Q: What is the starting design, and how does it sit on its target?

A: It is a nanobody against a DUF2283 domain-containing protein from Eremococcus coleocola.

Target: MVKAANFDTWDNREKIIKLYMRDGSIETGVFLGFDPIEDNDEGDGFILDVDGDTTVGRLITEDRVERVEFL

Starting nanobody: QVQLQESGGGLVQPGGSLRLSCAASGFTISDYNMRWYRQAPGEEREFVAFIIWNGSYTNYADSVKGRFTISRDNGKNTLYLQMNSLKPEDTAVYFCVADEFGEVFSWGQGTQVTVSS

Predicted starting complex, target first:
């Protein structure tokens, strides 16, 4: 299981990230960080900028992600 | 000398509003994700709101969505929580938190909010 918190580091901030989704799709964007949506589990996710507009981040929960790659 | 100091709590009637502030000293909040938590007597601390380091993403507990707004002013090194349409259930001590990659970097001291007729 991919854990978003493990990638939230100074070195990864603002790098391009590629998320291989469990449904077979691919999400690519600028990695902004990790959001713990739930107190203890299951809603944690990646926050990334998919539109090139650095003013709006999107959440992709880790339960939807199969594999992660930084470019 | 890292500190977070909350202010702005008090007694307010149901339906009222309060704005909490959290002033940071000894470090610069612009590098950190920030959160608000609250704790009512005899209960565990409860997540309230989250704002990412550059301000581009926020998230809220379901119980406060649409009523509370988290914001940050990195130039003043201060985090805010605007609380509208307050309910008795919002009564708690409110804490701000600076978060470093999923670990608490610093906790505030807490400010009491009491919503009562």
């Amino acid at each position: 299981m991919v854990k978003a918190a493990n990638f939230d580091t100074w070195d990864n901030r603002e790098k391009i990230i590629k998320l291989y989704m469990r449904d077979g799709s691919i999400e690519t964007g600028v990695f902004l960080g990790f959001d713990p949506i739930e107190d203890n589990d299951e809603g944690d996710g990646f926050i990334l900028d998919v539109d090139g507009d650095t003013t709006v981040g999107r959440l992709i929960t880790e339960d939807r992600v199969e594999r992660v790659e930084f470019l | 000398q890292v500190q977070l100091q909350e202010s702005g709590g008090g007694l307010v009637q149901p339906g009222g509003s309060l704005r909490l502030s959290c002033a940071a000293s000894g470090f610069t909040i612009s590098d950190y994700n920030m959160r608000w938590y609250r704790q009512a007597p005899g209960e565990e601390r409860e997540f309230v709101a989250f704002i990412i380091w550059n301000g581009s993403y926020t998230n809220y507990a379901d119980s406060v969505k649409g009523r509370f707004t988290i914001s940050r002013d990195n130039g003043k090194n201060t985090l805010y929580l605007q609380m509208n349409s307050l309910k008795p259930e919002d009564t708690a001590v409110y804490f701000c938190v600076a978060d470093e990659f999923g670990e608490v970097f610093s906790w505030g001291q807490g400010t009491q909010v009491t919503v009562s007729s």

Numbering runs sequentially along each chain, without antibody conventions. All structures and binding changes here are computed predictions, not experimental observations.

The binder's CDR2 lies along the target's strands. Its Phe50, Ile52 and Tyr57 gather around target Ile47, Tyr57 and Asn59 hydrogen-bond to target Asp35, and Ser56 pairs backbones with target Gly57. Binder Trp53 rests on target Arg13 and Glu14, while Asp31 in CDR1 and Phe101 in CDR3 meet target Trp10.

Q: What does N33S+I52T do?

A: The modelled interface deteriorates sharply, leaving no reliable pose. Binder Asn33 only grazes the target, but Ile52 packs against target Leu32 and Ile47. Smaller, polar threonine may cover that greasy patch poorly.

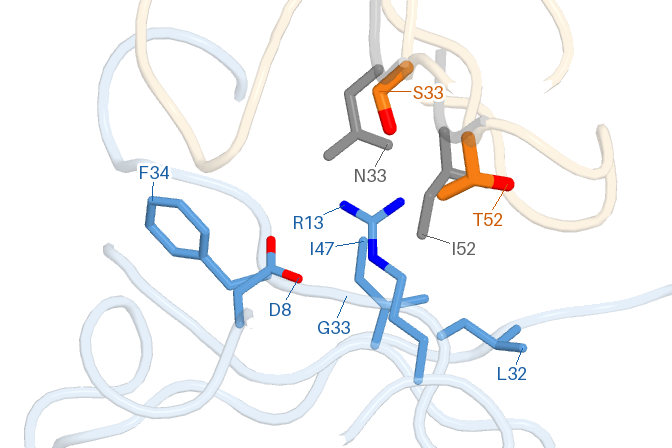
N33S+I52T near target Asp8, Leu32, Phe34 and Ile47, with old side chains gray, new ones orange and target residues blue. Only one of the repeated predictions is pictured each time, with dashes for its possible hydrogen bonds; the text follows the consensus of the predictions, so the two can differ.

Q: And F50W+E100I?

A: Predicted affinity rises greatly, and this candidate becomes the baseline. In the binder, Trp50 keeps phenylalanine's contact with target Ile47 and extends over Asp35, Pro36 and Ile37. Binder Ile100 packs on target Trp10, which glutamate only brushes. Both swaps plausibly bury more nonpolar surface, so they share the credit.

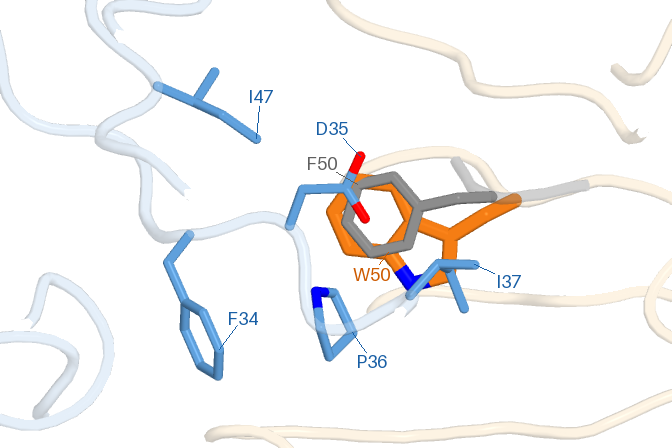
F50W beside target Asp35, Pro36, Ile37 and Ile47.

Q: How does R35D+N59Y fare?

A: The modelled interface deteriorates badly, with no dependable pose. The baseline's Arg35 touches target Ile37, and its Asn59 bonds to target Asp35. Reversing a charge near this acidic stretch may cause repulsion, and tyrosine may be too bulky.

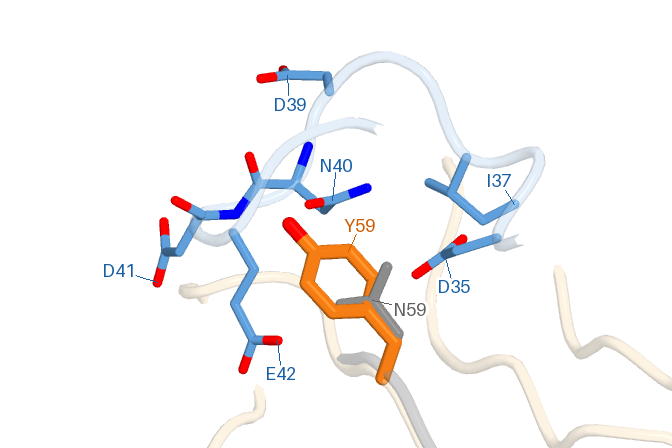
N59Y laid onto the baseline's pose, near target Asp35, Ile37 and Asn40.

Q: What about S56L+N59S?

A: Predicted affinity falls. Binder Leu56 keeps the backbone bond to target Gly57 but trades target Val56 for Leu32 and Asp49, perhaps placing grease awkwardly beside a charge. Binder Ser59 still bonds to target Asp35 and adds a bond to Asn40, so lost hydrogen bonds do not explain it.

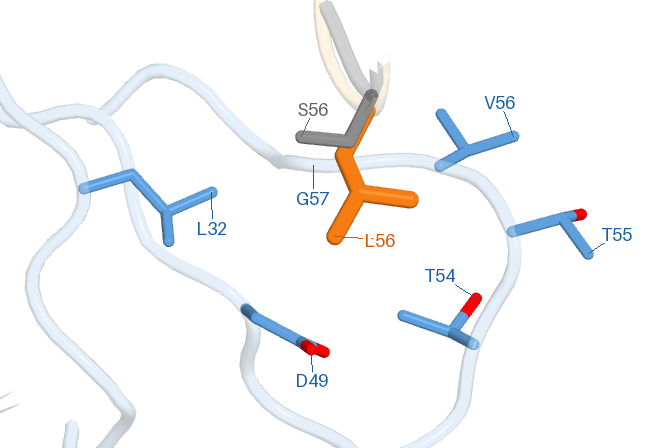
S56L among target Leu32, Asp49, Thr55 and Gly57.

Q: What comes of R35K+N54Q+F101Y?

A: Predicted affinity falls steeply, despite new contacts. Binder Lys35 forms a salt bridge with target Asp39, Gln54 bonds to the backbone of target Thr54, and Tyr101 adds target Arg13. However, binder positions 35, 47 and 50 all lose target Ile37, and binder Asp31 leaves target Trp10. The polar gains may not repay that lost packing.

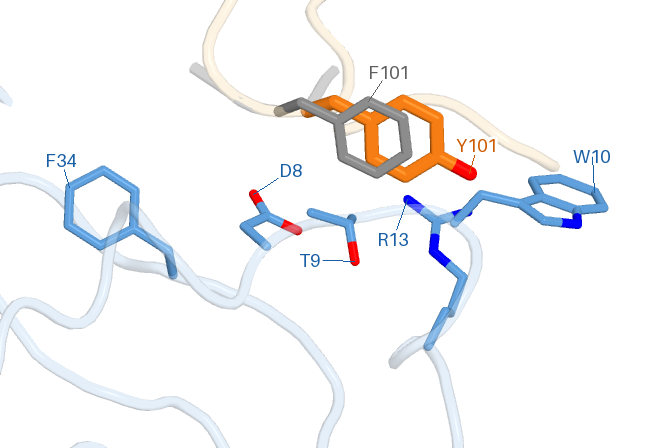
F101Y beside target Asp8, Thr9, Trp10 and Arg13.

Q: And N59H+D99E?

A: The modelled interface improves, making this the baseline. Binder His59 retains asparagine's hydrogen bond to target Asp35, adds one to Asp39 and packs against Ile37. A compact ring that donates hydrogen bonds seems suited to this acidic spot. Binder residue 99 only skims target Pro36 either way, so histidine is the likelier contributor, though it is not isolated.

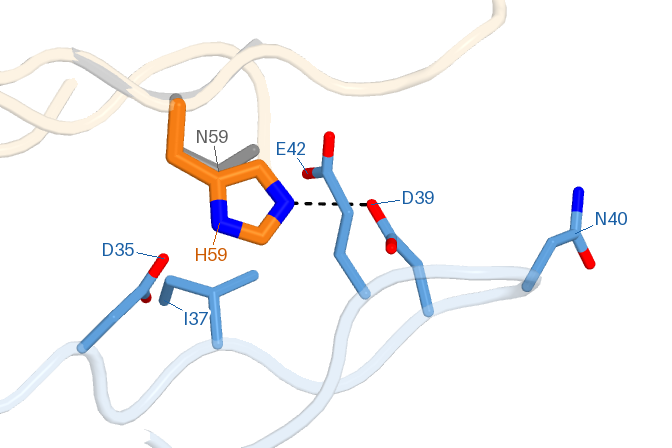
N59H near target Asp35, Ile37 and Asp39.

Q: What happens with N33D+I52L?

A: Predicted affinity holds about level, and the baseline stays. Binder Asp33, unlike asparagine, engages the target through a salt bridge to Arg13, but lies near the like-charged Asp8. Binder Leu52 covers target Leu32 and Ile47 as isoleucine does. Target Arg13 gains contact with binder Phe101 and loses its bond to the backbone of binder Asp31, so the changes may cancel.

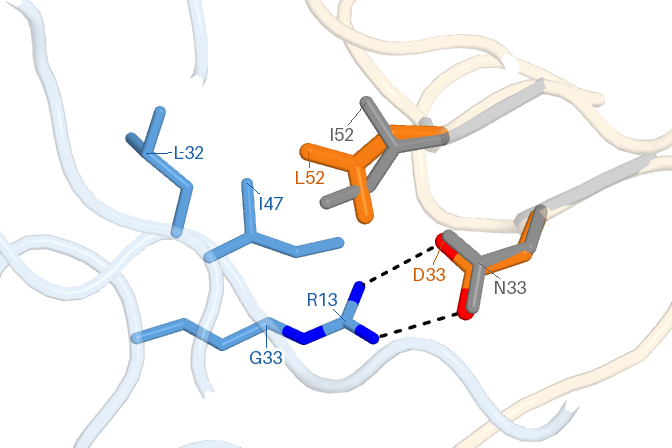
N33D+I52L with target Arg13, Leu32 and Ile47.

Q: And I29F+N33D+I52L?

A: Here predicted affinity rises, and all three swaps enter the baseline. The contact changes match the previous candidate's, so the difference traces to I29F. Yet binder residue 29 has no steady target contact in either form. Phenylalanine might brace CDR1, but the contacts offer no explanation.

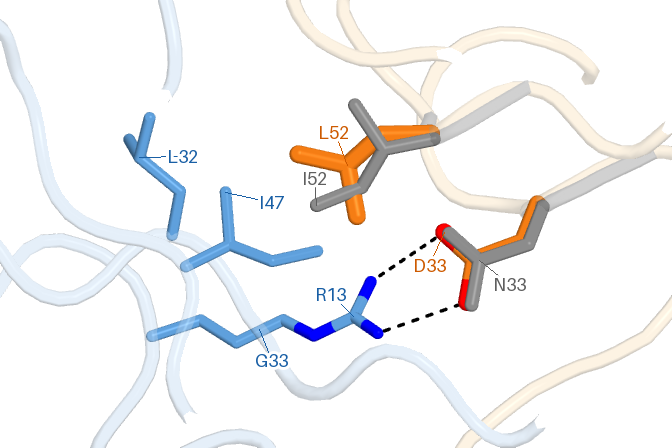
The N33D and I52L swaps with target Arg13, Leu32, Gly33 and Ile47.

Q: What does F101S+G102P give?

A: A large fall in predicted affinity. Binder Phe101 spans target Asp8, Thr9, Trp10 and Arg13, whereas serine holds none of them. Proline loses glycine's faint contacts and may bend CDR3. Binder Ile100 also leaves target Trp10, and binder Tyr57 loses its bond to target Asp35, suggesting that the disturbance spreads.

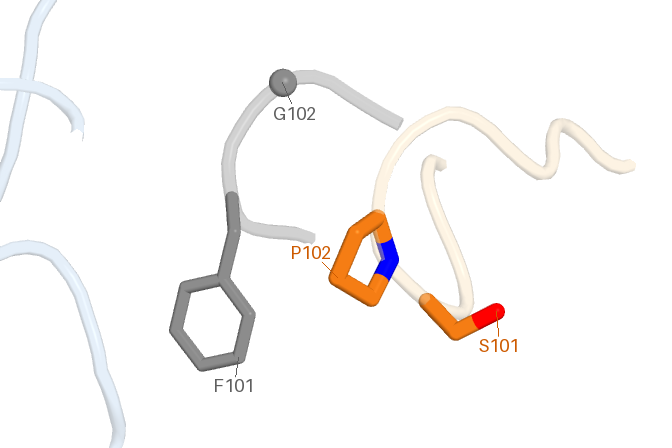
F101S+G102P with the old binder laid onto the new pose and no target residue close enough to draw.

Q: How about D33L+L52I+Y57Q?

A: The modelled interface deteriorates severely, and no convincing pose emerges. Leucine cannot make binder Asp33's salt bridge, and glutamine lacks the ring that binder Tyr57 lays across target Ile47, Gly57 and Leu59. Binder Ile52 serves in earlier baselines, making it the least likely cause.

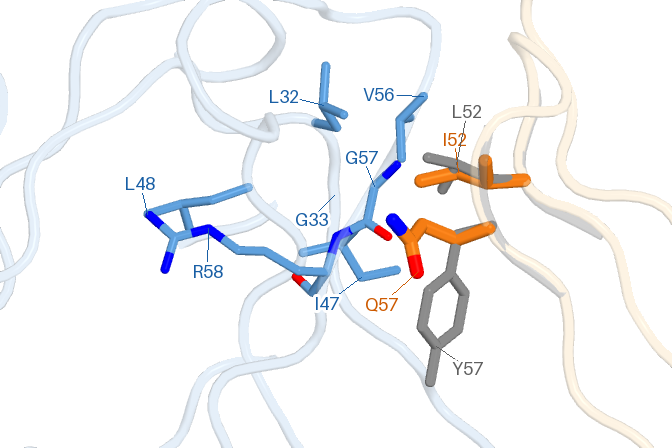
L52I+Y57Q laid onto the baseline's pose, near target Leu32, Ile47 and Gly57.

Q: And D33I+W50N?

A: Again the modelled interface deteriorates drastically, with the pose unresolved. The binder gives up both the charge facing target Arg13 and the broad ring over target Pro36, Ile37 and Ile47. Small, polar asparagine is probably a poor cover for those nonpolar residues.

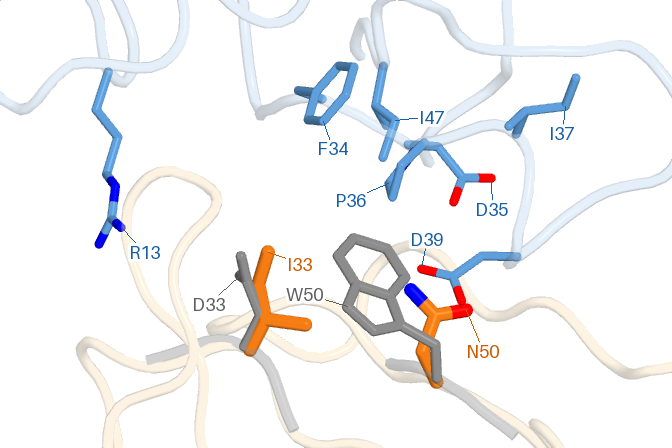
D33I+W50N near target Arg13, Pro36, Ile37 and Ile47.

Q: What of Y32F+D33I+R35K?

A: Predicted affinity falls heavily, and the pose is uncertain. Binder Tyr32 and Arg35 touch the target only lightly, so Asp33's salt bridge is the clearest thing removed. Still, earlier baselines manage with Asn33, so isoleucine's branched, nonpolar shape or the other swaps may matter too.

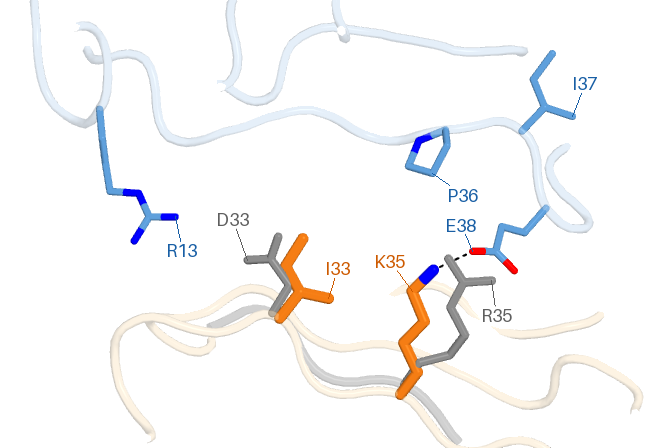
D33I and R35K near target Arg13, Pro36, Ile37 and Glu38.

Q: Where does D31M+S56H lead?

A: To a steep fall in predicted affinity. Binder Met31 touches target Trp10 just as aspartate does. Binder His56 keeps the backbone pairing and target Thr55 but loses target Val56. The ring may fit poorly, though so small a contact change hardly explains the drop.

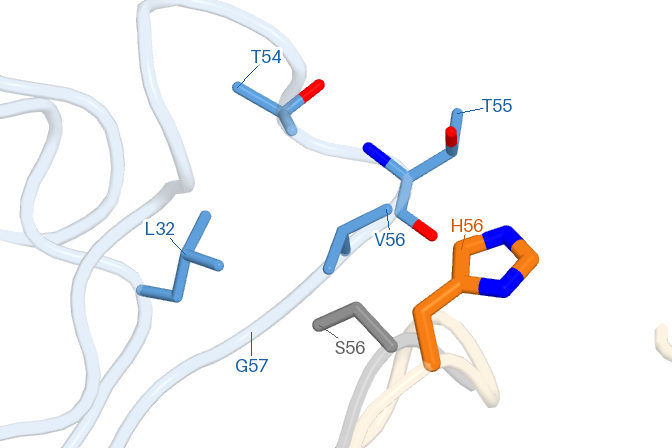
S56H beside target Thr55, Val56 and Gly57.

Q: And D31G+S56E?

A: The modelled interface deteriorates greatly. Binder Gly31 has no side chain to rest on target Trp10, though binder Tyr32 now packs there. Binder Glu56 keeps serine's contacts but approaches target Asp49, probably with repulsion. Nearby, binder Asn54 loses its bond to the backbone of target Thr54.

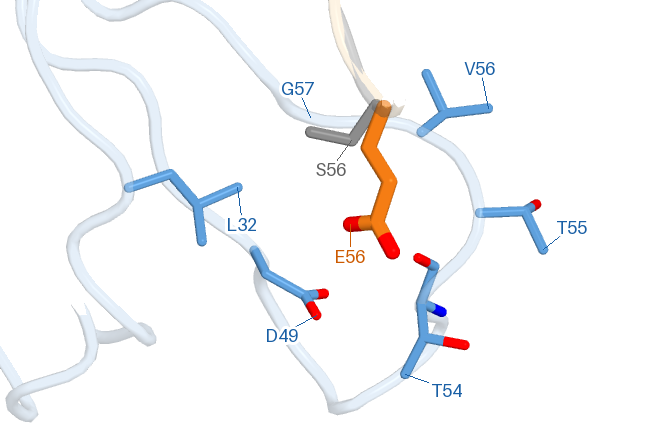
S56E near target Asp49, Thr54, Thr55 and Gly57.

Q: What does W50M+Y57E do?

A: Predicted affinity falls sharply, with no trustworthy pose. Both binder rings that cover target Ile47 are gone. Methionine is narrower than tryptophan, and glutamate would bring a negative charge to where tyrosine bonds with target Asp35.

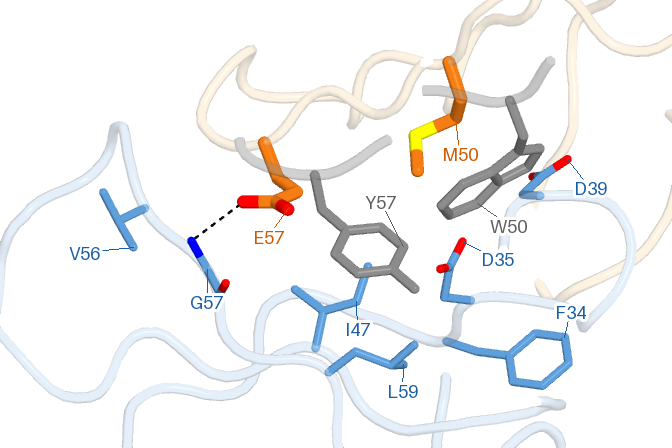
W50M+Y57E near target Asp35, Ile47, Gly57 and Leu59.

Q: And L52N+S56G+Y57H?

A: The modelled interface deteriorates so far that no pose is credible. In the binder, Asn52 would set a polar group against target Leu32 and Ile47, Gly56 may loosen the backbone pairing, and His57 has less reach than tyrosine. Their effects cannot be separated.

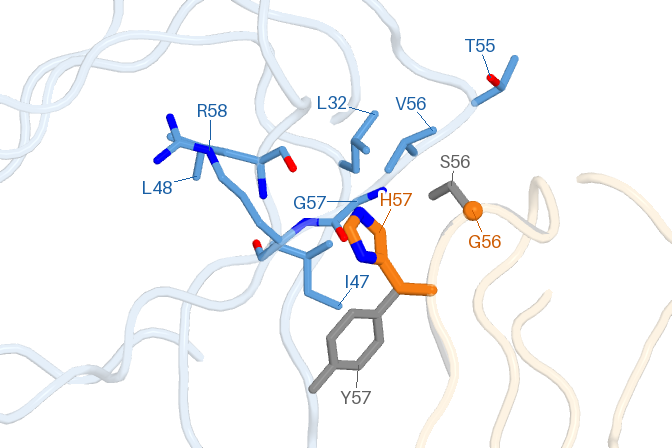
S56G and Y57H laid onto the baseline's pose, near target Ile47, Val56 and Gly57.

Q: What about W50F+H59N+I100E?

A: Restoring these starting residues makes predicted affinity fall by a wide margin. Binder Phe50 makes only glancing contacts, Asn59 keeps its bond to target Asp35 but loses target Ile37, and Glu100 slips off target Trp10. This supports the value of the three replaced side chains as a group.

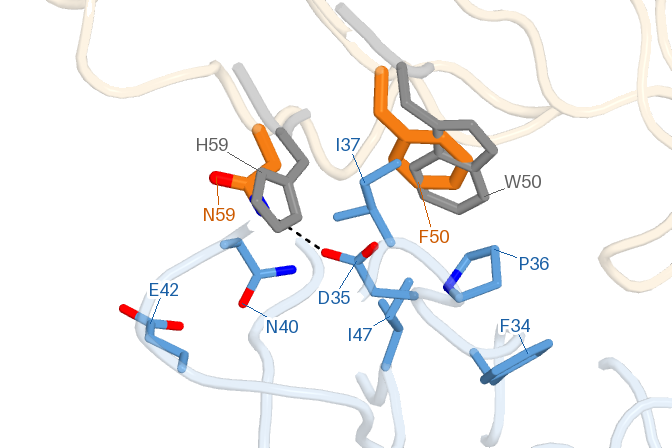
W50F and H59N near target Asp35, Pro36, Ile37 and Ile47.

Q: Which design comes out best overall?

A: The one carrying I29F+N33D+F50W+I52L+N59H+D99E+E100I. Its predicted affinity is far above the starting design's, and its interface is modelled with confidence.

Final nanobody: QVQLQESGGGLVQPGGSLRLSCAASGFTFSDYDMRWYRQAPGEEREFVAWILWNGSYTHYADSVKGRFTISRDNGKNTLYLQMNSLKPEDTAVYFCVAEIFGEVFSWGQGTQVTVSS

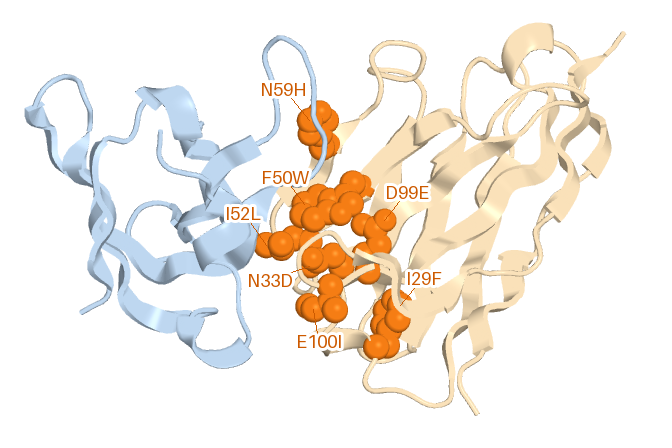
The final complex, with the target pale blue, the binder pale orange and side chains that differ from the start as orange spheres.

Q: What does this target want from a binder?

A: The predictions favor broad nonpolar cover of target Leu32, Pro36, Ile37 and Ile47, supplied by binder Trp50, Tyr57 and leucine or isoleucine at 52. Around target Trp10, they favor binder Ile100 and Phe101, with Asp31 retained. Target Asp35 suits hydrogen-bond donors, here binder Tyr57 and His59. Near target Arg13, binder Trp53 persists throughout and aspartate or asparagine fits at 33, while Phe29 helps without steady contact. Small Ser56 is preferred where the binder pairs with target Gly57.

The predictions disfavor shrinking the binder's aromatic anchors, putting polar residues at its position 52 or greasy ones at 33, enlarging its residue 56, and adding negative charge near target Asp35 or Asp49. Since these swaps come in combinations, each single-position preference remains an inference.